Substitutions in an antibody Fv against a ribonuclease P protein

The target was the ribonuclease P protein component from Synechococcus sp.: MLPAPYRLRDRRAFQALYQAGQRRSGAGLILLFQPMPAGCEGIPSQVGLVIGKKVSKSAVKRNRLRRRLREILRPLCPNLKPGYRLLLISKPNLLTYKWPELQAEVHRLLQKADLLVSPSPDPEPS

The starting antibody Fv had this sequence: VH: QVQLVQSGAEVKKPGASVKVSCKASGYTFTASTIHWVRQAPGQGLEWMGYIDTRHGTPKYAQNFQDRVTMTRDTSISTAYMELSRLRSDDTAVYYCARNEFSDSDEIRIYWGQGTTVTVSS VL: DIVMSQSPSSLSASVGDRVTITCKSSQSLFKSMNKEYALAWYQQKPGKSPKLLIYWASRLQSGVPDRFSGSGSGTDFTLTISSLQPEDFATYYCQQLDGGYTFGQGTKLEIK

Predicted starting complex, target first:
């Protein structure tokens, strides 16, 4: 699982993303995103994953894909623009992606949404 | 349990600078923001800015933008606020505060104990 | 920055009274993407740090008594205390949460 600060858990947040979230589509993934509630500027962005039965009826295959996506997302979460809620929705063809393709697809969508930032180095104390 | 411990009281002359520290414990320092708020004697609360502790990116209140610098050191879980070109009306209690967004979709705020800064000739 | 104006600046009341405090912002605090108002209310007693009472205009913080309530929309917001208790005599602040986090000037609630 992703670390707790980066997990999207609120059921209403999922519903809001489906209804009114901004959308970016890729070949194997759909990204929905929107700002977190007011007062949450600078708070780490929350990420959820949706891998439905349309992707595979095999729970084993869905769980493997979920684990692979989490492995890709875990190092990216600290580099996400803060204060957002994100949802990655798998298309069926994502199951056939090899690791480099899966990694590139995730990264491309986050870049298209302008959701990637780099950490600044700590300044020297005066 | 979440705790924010600020540096001790300071007495400064006009024209000097002050740097107040805020050491955090009891949570992942880079998982939230640190805000700075001051209060002059007998006056209201004045928001000075915040820092995104993961990226080190500050946002300053317009009134302080030319005199305040907010930084952090993630290795010791400490945020800093430095105010330069001090004037007598900068005499105040300076607070740090941690904003947290909980699992139940609630905002929680944890405050430091405050640091009194006195500016006198 | 968004300017926040509170009224009254001070208010005298007795235990058991119903009081209202108002706050006006220089621009709408409605966040259309989240369908919420970016406004919080704080209580502060002398020598203490502020305590969050209400956020998103009407959402009561955990552990805050339900005699406190918030309402309003757009630029106009109200904090209501339905039946004052001795511990409610304090200074109250509104704060905008829509970039810049500015406070109102405060309302001092004193015992009559």
């Amino acid at each position: 699982m992703l670390p707790a600060p980066y997990r999207l858990r609120d059921r209403r947040a999922f519903q809001a993303l489906y209804q009114a979230g901004q959308r970016r589509s890729g070949a194997g993934l759909i990204l929905l995103f929107q700002p977190m509630p007011a007062g949450c500027e600078g708070i780490p962005s929350q990420v959820g994953l949706v891998i439905g039965k349309k992707v595979s009826k095999s729970a084993v295959k869905r769980n493997r894909l979920r684990r692979r996506l989490r492995e890709i997302l875990r190092p990216l979460c600290p580099n996400l623009k803060p204060g957002y809620r994100l949802l990655l929705i798998s298309k069926p063809n994502l199951l056939t992606y090899k690791w480099p393709e899966l990694q590139a697809e995730v990264h491309r969508l986050l870049q298209k949404a302008d959701l990637l930032v780099s950490p600044s180095p700590d300044p020297e104390p005066s | 349990q979440v705790q924010l411990v600020q540096s001790g009281a300071e007495v400064k002359k006009p024209g000097a600078s002050v740097k107040v520290s805020c050491k955090a414990s009891g949570y992942t320092f880079t998982a939230s923001t640190i805000h700075w708020v001051r209060q002059a004697p007998g006056q209201g609360l004045e928001w000075m800015g915040y820092i995104d502790t993961r990226h080190g990116t500050p946002k300053y209140a317009q009134n302080f933008q030319d005199r305040v610098t907010m930084t952090r050191d993630t290795s010791i879980s400490t945020a800093y606020m430095e105010l330069s070109r001090l004037r007598s009306d900068d005499t105040a209690v300076y607070y740090c505060a941690r904003n947290e967004f909980s699992d139940s979709d609630e905002i929680r705020i944890y405050w430091g104990q405050g640091t009194t800064v006195t500016v006198s000739s | 920055d968004i300017v926040m104006s509170q009224s009254p600046s001070s208010l005298s009341a007795s235990v058991g009274d119903r009081v209202t405090i108002t706050c006006k912002s220089s621009q709408s605090l409605f966040k259309s993407m989240n369908k919420e108002y970016a406004l919080a209310w704080y209580q502060q007693k002398p020598g203490k740090s502020p305590k969050l009472l209400i956020y998103w205009a009407s959402r009561l913080q955990s552990g805050v008594p339900d005699r406190f309530s918030g309402s309003g929309s757009g630029t106009d917001f109200t904090l209501t205390i339905s039946s004052l208790q001795p511990e409610d005599f304090a200074t109250y602040y509104c704060q905008q949460l829509d970039g810049g986090y500015t406070f109102g000037q405060g309302t001092k609630l004193e015992i009559k």

All structures and outcomes described here were predicted by computation, and none was measured in an experiment.

Design 1. The first substitution was H:phenylalanine 101 to leucine, in CDR-H3 (H: and L: mark the antibody's heavy and light chains, target residues have no prefix, and each chain is numbered sequentially). The phenylalanine had rested against Pro37, Cys40, Ile43 and Arg85. The design ranked better than the start and became the parent, the basis for further substitutions. Leucine kept only the contacts with Pro37 and Cys40, and hydrogen bonds from H:Thr74 to Asp122 and from L:Tyr101 to Glu41 disappeared. These losses do not explain the gain, although leucine's shape may have suited the target loop better than a rigid ring.

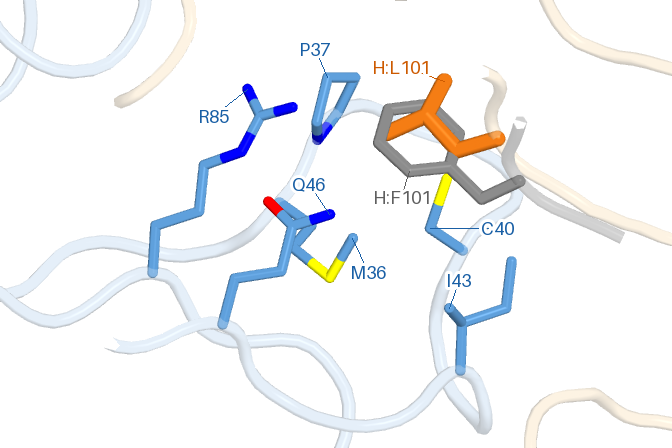
H:phenylalanine 101 to leucine beside Pro37, Cys40, Ile43 and Arg85, with the old side chain in gray, the new one in orange and target residues in blue. The close-ups each come from a single predicted structure, whose polar contacts are dashed; some don't hold up in repeat predictions, and the text doesn't count them.

Design 2. In CDR-L1, the substitution of L:methionine 33 to proline replaced a side chain that lay against Gln22 and Pro35. Predicted affinity was essentially unchanged, and the parent was retained. Proline touched Gln34 and Pro35, while L:Glu36 gained a contact with Ala38 and the salt bridge between H:Lys59 and Glu41 was lost. The gains and losses may have offset one another.

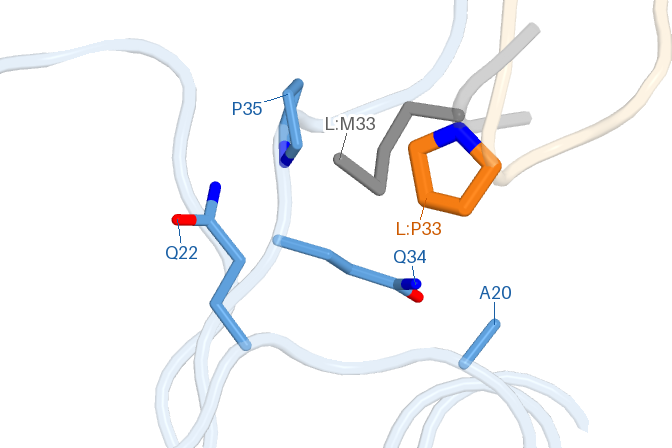
L:methionine 33 to proline, with target residues Gln22, Gln34 and Pro35.

Design 3. Three substitutions were combined: H:alanine 31 to tyrosine and H:threonine 33 to alanine in CDR-H1, and L:lysine 31 to tyrosine in CDR-L1. The alanine had touched Pro5 and the threonine Gly42, whereas the lysine only grazed Ala38. The combination ranked about level with the parent and was set aside. H:Tyr31 reached Pro5 and Pro44, H:Ala33 stayed on Gly42, and L:Tyr31 covered Pro37 and Ala38. H:Asn99 gained a hydrogen bond to the Gly39 backbone, but Glu41 lost its hydrogen bond with H:Tyr50 and its salt bridge with H:Lys59. The added packing may have been paid for in polar contacts.

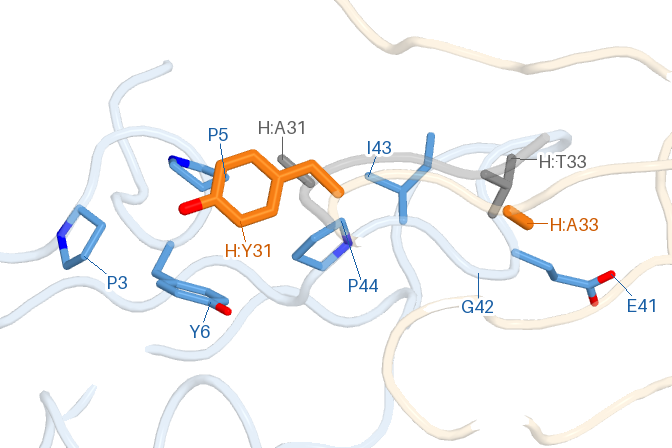
H:alanine 31 to tyrosine and H:threonine 33 to alanine, near Pro5, Glu41, Gly42 and Pro44.

Design 4. This design changed H:leucine 101 to phenylalanine and H:aspartate 105 to histidine in CDR-H3, and L:glutamate 36 to valine in CDR-L1. The leucine had contacted Pro37 and Cys40, and the aspartate had formed a salt bridge with Arg85 while lying near the like charge of Asp10. The glutamate had touched Pro37 and hydrogen-bonded to the Ala38 backbone. Predicted affinity fell sharply, and none of the substitutions was kept. Phenylalanine spread over Met36, Pro37, Cys40 and Arg85, histidine offered Arg85 a hydrogen bond in place of the salt bridge, and valine scarcely reached Ala38. The fall was larger than undoing design 1 would suggest, so the lost polar interactions probably contributed.

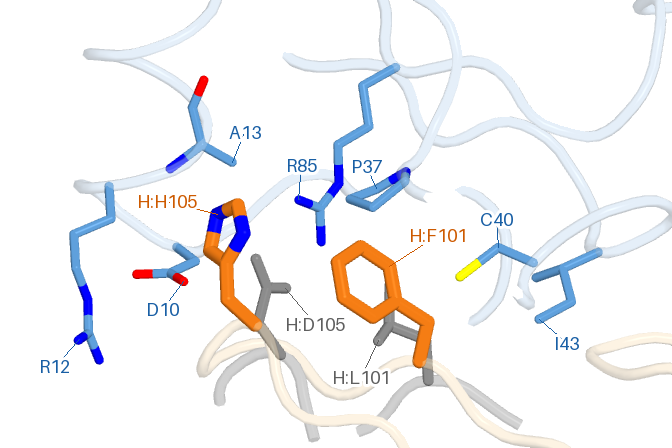
H:leucine 101 to phenylalanine and H:aspartate 105 to histidine, with Asp10, Pro37, Cys40 and Arg85.

Design 5. The substitution of H:alanine 31 to tyrosine was next made alone, at the position facing Pro5. The design was predicted to bind about as well as the parent, which stayed in place. The ring contacted Tyr6 as well as Pro5, but the salt bridge from H:Lys59 to Glu41 was again absent. The site appeared to have room for a large side chain without rewarding it.

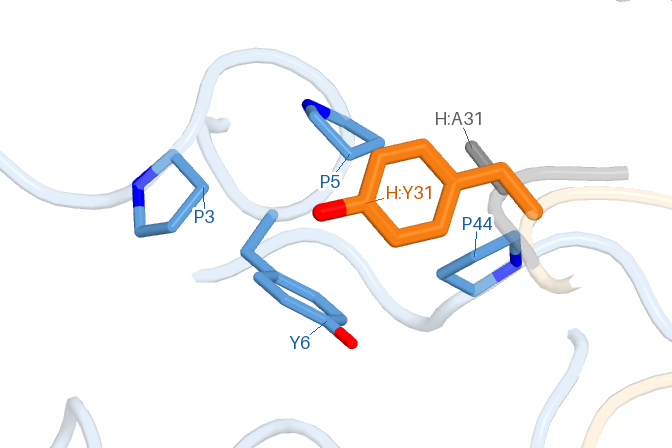
H:alanine 31 to tyrosine, shown with Pro3, Pro5, Tyr6 and Pro44.

Design 6. Here H:arginine 54 to lysine, in CDR-H2, accompanied H:leucine 101 to tyrosine and H:aspartate 105 to asparagine. The arginine had leaned on Pro78, the leucine on Pro37 and Cys40, and the aspartate had paired with Arg85. The result was a poorer predicted binder and was not carried forward. Lysine preserved the Pro78 contact. Tyrosine touched Met36, Pro37, Cys40, Ile43 and Arg85, asparagine lay against Asp10, and both hydrogen-bonded to Arg85. Neutral hydrogen bonds may have been a poor exchange for a charge pair, or the ring may have fitted badly despite its wider contacts; the effects could not be separated.

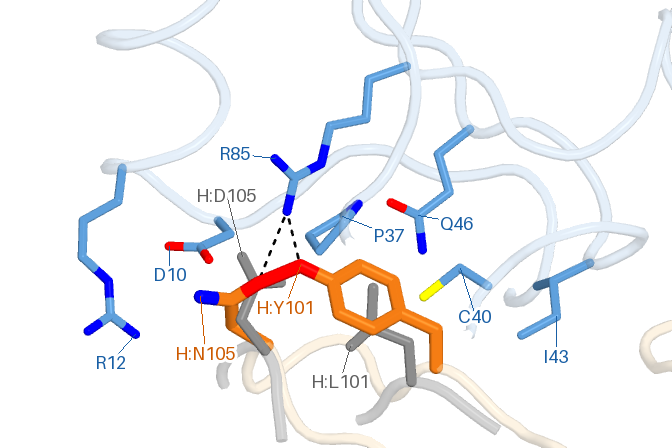
H:leucine 101 to tyrosine and H:aspartate 105 to asparagine, among Asp10, Pro37, Cys40, Ile43 and Arg85.

Design 7. A single substitution, H:leucine 101 to tryptophan, altered the side chain that met Pro37 and Cys40. The design ranked far worse, and leucine was retained. The complex could not be modelled with confidence, so no new contacts could be assigned. Taken with design 1, the result suggested that this part of the target accommodated bulky aromatic groups poorly.

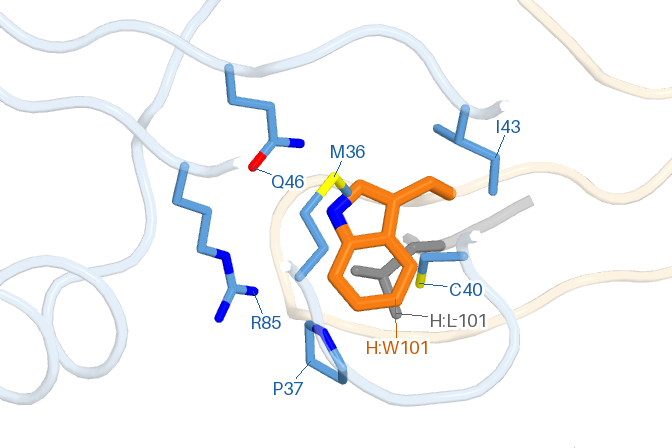
H:leucine 101 to tryptophan, with Met36, Pro37, Cys40, Ile43 and Arg85.

Design 8. The substitutions were H:alanine 31 to tyrosine, H:asparagine 99 to leucine in CDR-H3, and L:lysine 31 to tyrosine. The alanine had contacted Pro5, while the asparagine only brushed Gly39 and Ile43, and the lysine Ala38. Predicted affinity rose, and all three passed into the new parent. H:Tyr31 remained on Pro5, H:Leu99 settled against Ile43, and L:Tyr31 lay over Pro37 and Ala38. Among other shifts, L:Leu97 gained a main-chain hydrogen bond with Gly39, and L:Glu36 lost its hold on Pro37 and Ala38. Replacing loosely engaged polar groups with larger nonpolar surfaces plausibly suited this mostly nonpolar loop. Design 3 had contained both tyrosines but also lacked H:Thr33, so the comparison did not isolate the leucine's contribution.

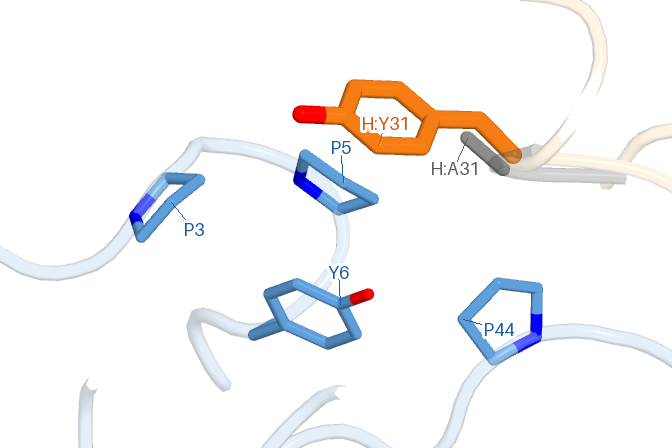
H:alanine 31 to tyrosine, in the neighbourhood of Pro3, Pro5, Tyr6 and Pro44.

Design 9. At the end of CDR-L1, L:alanine 38 to aspartate changed a residue that made only glancing contact with the target's own Ala38. This design was predicted to bind far worse and was discarded. No reliable binding arrangement emerged. A likely explanation is that a larger, charged group was placed where it had to shed water without finding a partner, although disturbance of the antibody's own packing was also possible.

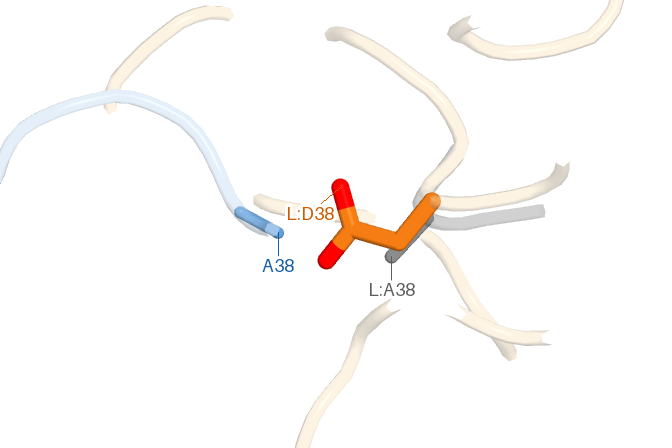
L:alanine 38 to aspartate, shown with Ala38 of the target.

Design 10. This design joined H:tyrosine 31 to phenylalanine and H:leucine 101 to phenylalanine with L:tyrosine 101 to asparagine, in CDR-L3. In the parent, H:Tyr31 touched Pro5, H:Leu101 touched Cys40, and L:Tyr101 lay along Gly39 and Glu41. A much poorer predicted binder resulted, and the parent stood. Its placement on the target was too uncertain for contacts to be read. Phenylalanine had already ranked below H:Leu101, and removal of the light-chain ring may have added to the cost.

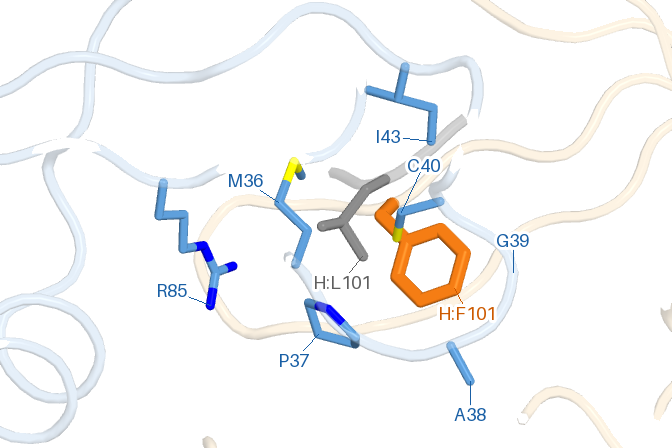
H:leucine 101 to phenylalanine, with the segment from Met36 to Cys40, Ile43 and Arg85.

Design 11. The substitution of L:methionine 33 to proline was repeated in the current parent, where the methionine rested on Gln34 and Pro35. The design ranked better and became the parent. Proline itself touched only Pro35, but L:Tyr31 gained a hydrogen bond to the Met36 backbone, H:Leu101 regained Pro37, and L:Tyr101 hydrogen-bonded to Glu41. Proline restricts the backbone and may have held CDR-L1 in a shape that favored the nearby tyrosine. That would fit its lack of effect in design 2, which still carried L:Lys31.

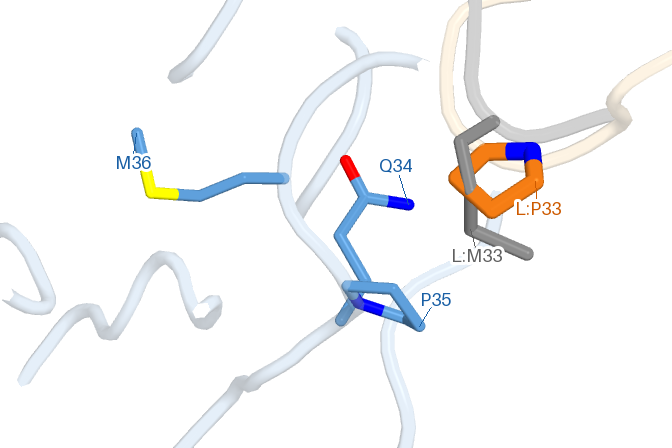
L:methionine 33 to proline, beside Gln34, Pro35 and Met36.

Design 12. The next combination was H:leucine 101 to isoleucine and H:aspartate 103 to tyrosine in CDR-H3, with L:tyrosine 31 to phenylalanine. The leucine had met Pro37 and Cys40, the aspartate had formed a salt bridge with Arg9, and the tyrosine had bonded to the Met36 backbone while covering Pro37 and Ala38. Predicted affinity fell steeply, so the parent was kept. No dependable model of the complex was obtained. The missing charge, the missing hydroxyl and isoleucine's branching near the backbone could each have mattered.

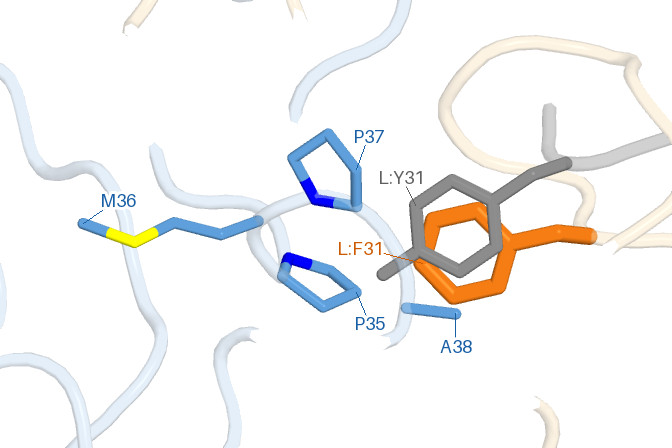
L:tyrosine 31 to phenylalanine, with Pro35, Met36, Pro37 and Ala38.

Design 13. Three loops were altered by H:serine 32 to arginine in CDR-H1, H:lysine 59 to isoleucine in CDR-H2, and L:leucine 97 to phenylalanine in CDR-L3. The serine had hardly reached Pro44, the lysine had paired with Glu41, and the leucine had touched Ala38 while sharing a main-chain hydrogen bond with Gly39. The design ranked far worse than the parent and was dropped. It could not be positioned confidently on the target. Earlier designs had lost the Glu41 salt bridge with little net effect, so crowding by the arginine or phenylalanine may have contributed, though neither was tested alone.

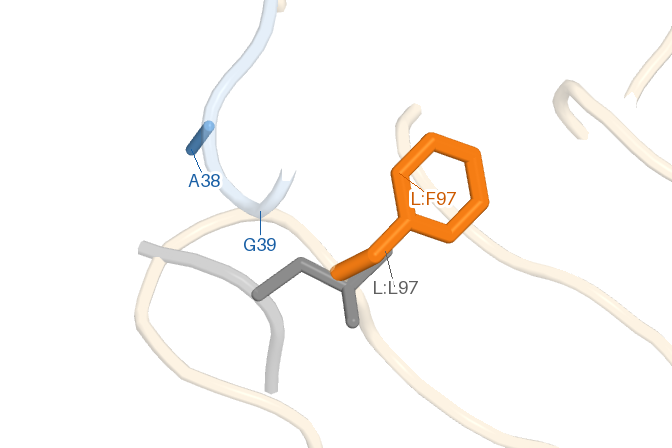
L:leucine 97 to phenylalanine, next to target residues Ala38 and Gly39.

Design 14. The substitution of L:tyrosine 101 to histidine replaced a residue that lay against Gly39 and Glu41 and hydrogen-bonded to the latter. Predicted affinity held about steady, and the parent remained. Histidine kept the Gly39 contact and the hydrogen bond, although Glu41 lost its bonds to H:Tyr50 and H:Lys59. A smaller ring able to donate a hydrogen bond apparently did much of the tyrosine's work.

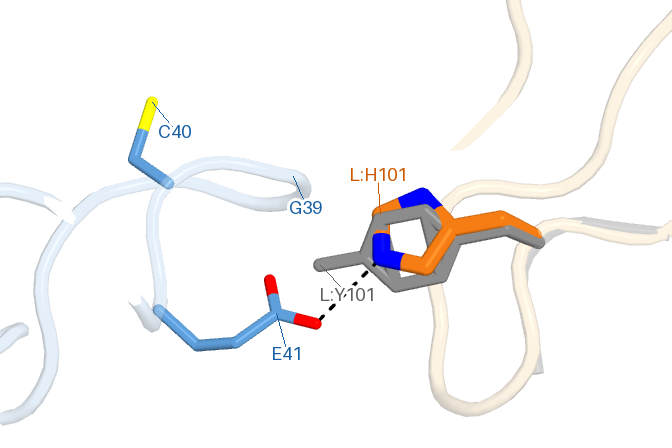
L:tyrosine 101 to histidine, with Gly39, Cys40 and Glu41.

The best design overall was design 11, which ranked far better than the start and had a confidently modelled interface. It carried H:alanine 31 to tyrosine, H:asparagine 99 to leucine, H:phenylalanine 101 to leucine, L:lysine 31 to tyrosine and L:methionine 33 to proline.

Its sequence was: VH: QVQLVQSGAEVKKPGASVKVSCKASGYTFTYSTIHWVRQAPGQGLEWMGYIDTRHGTPKYAQNFQDRVTMTRDTSISTAYMELSRLRSDDTAVYYCARLELSDSDEIRIYWGQGTTVTVSS VL: DIVMSQSPSSLSASVGDRVTITCKSSQSLFYSPNKEYALAWYQQKPGKSPKLLIYWASRLQSGVPDRFSGSGSGTDFTLTISSLQPEDFATYYCQQLDGGYTFGQGTKLEIK

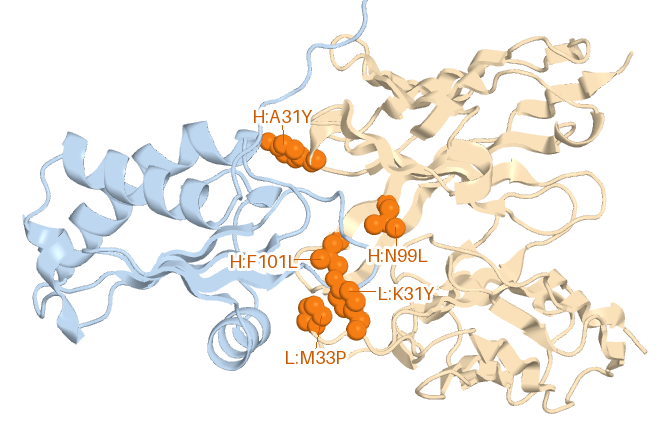
The whole final complex, with the target in pale blue, the antibody in pale orange and side chains that differ from the start as orange spheres.

The predictions favored a binder that fitted closely around the target segment from Pro35 to Ile43. The clearest preference was for H:Leu101 against Pro37 and Cys40, where leucine outranked both phenylalanine and tryptophan. H:Leu99 on Ile43, L:Tyr31 on Pro37 and Ala38, and H:Tyr31 on Pro5 were favored as a group, and L:Pro33 helped only once that group was present. Facing Gly39 and Glu41, a ring that could donate a hydrogen bond served, whether L:Tyr101 or L:His101.

Around this core, the best design kept H:Asp103 paired with Arg9, H:Asp105 with Arg85 and H:Lys59 with Glu41. Every design that replaced one of these charged residues ranked worse, though always with other substitutions present. H:His55, H:Arg72 and H:Thr74 engaged the target's C-terminal tail, and L:Trp56 met Pro37 and Ala38, but none was varied. The predictions argued against a bulky ring in place of H:Leu101, against aspartate in place of the small L:Ala38, and against assuming that a side chain fits better because it touches more of the target.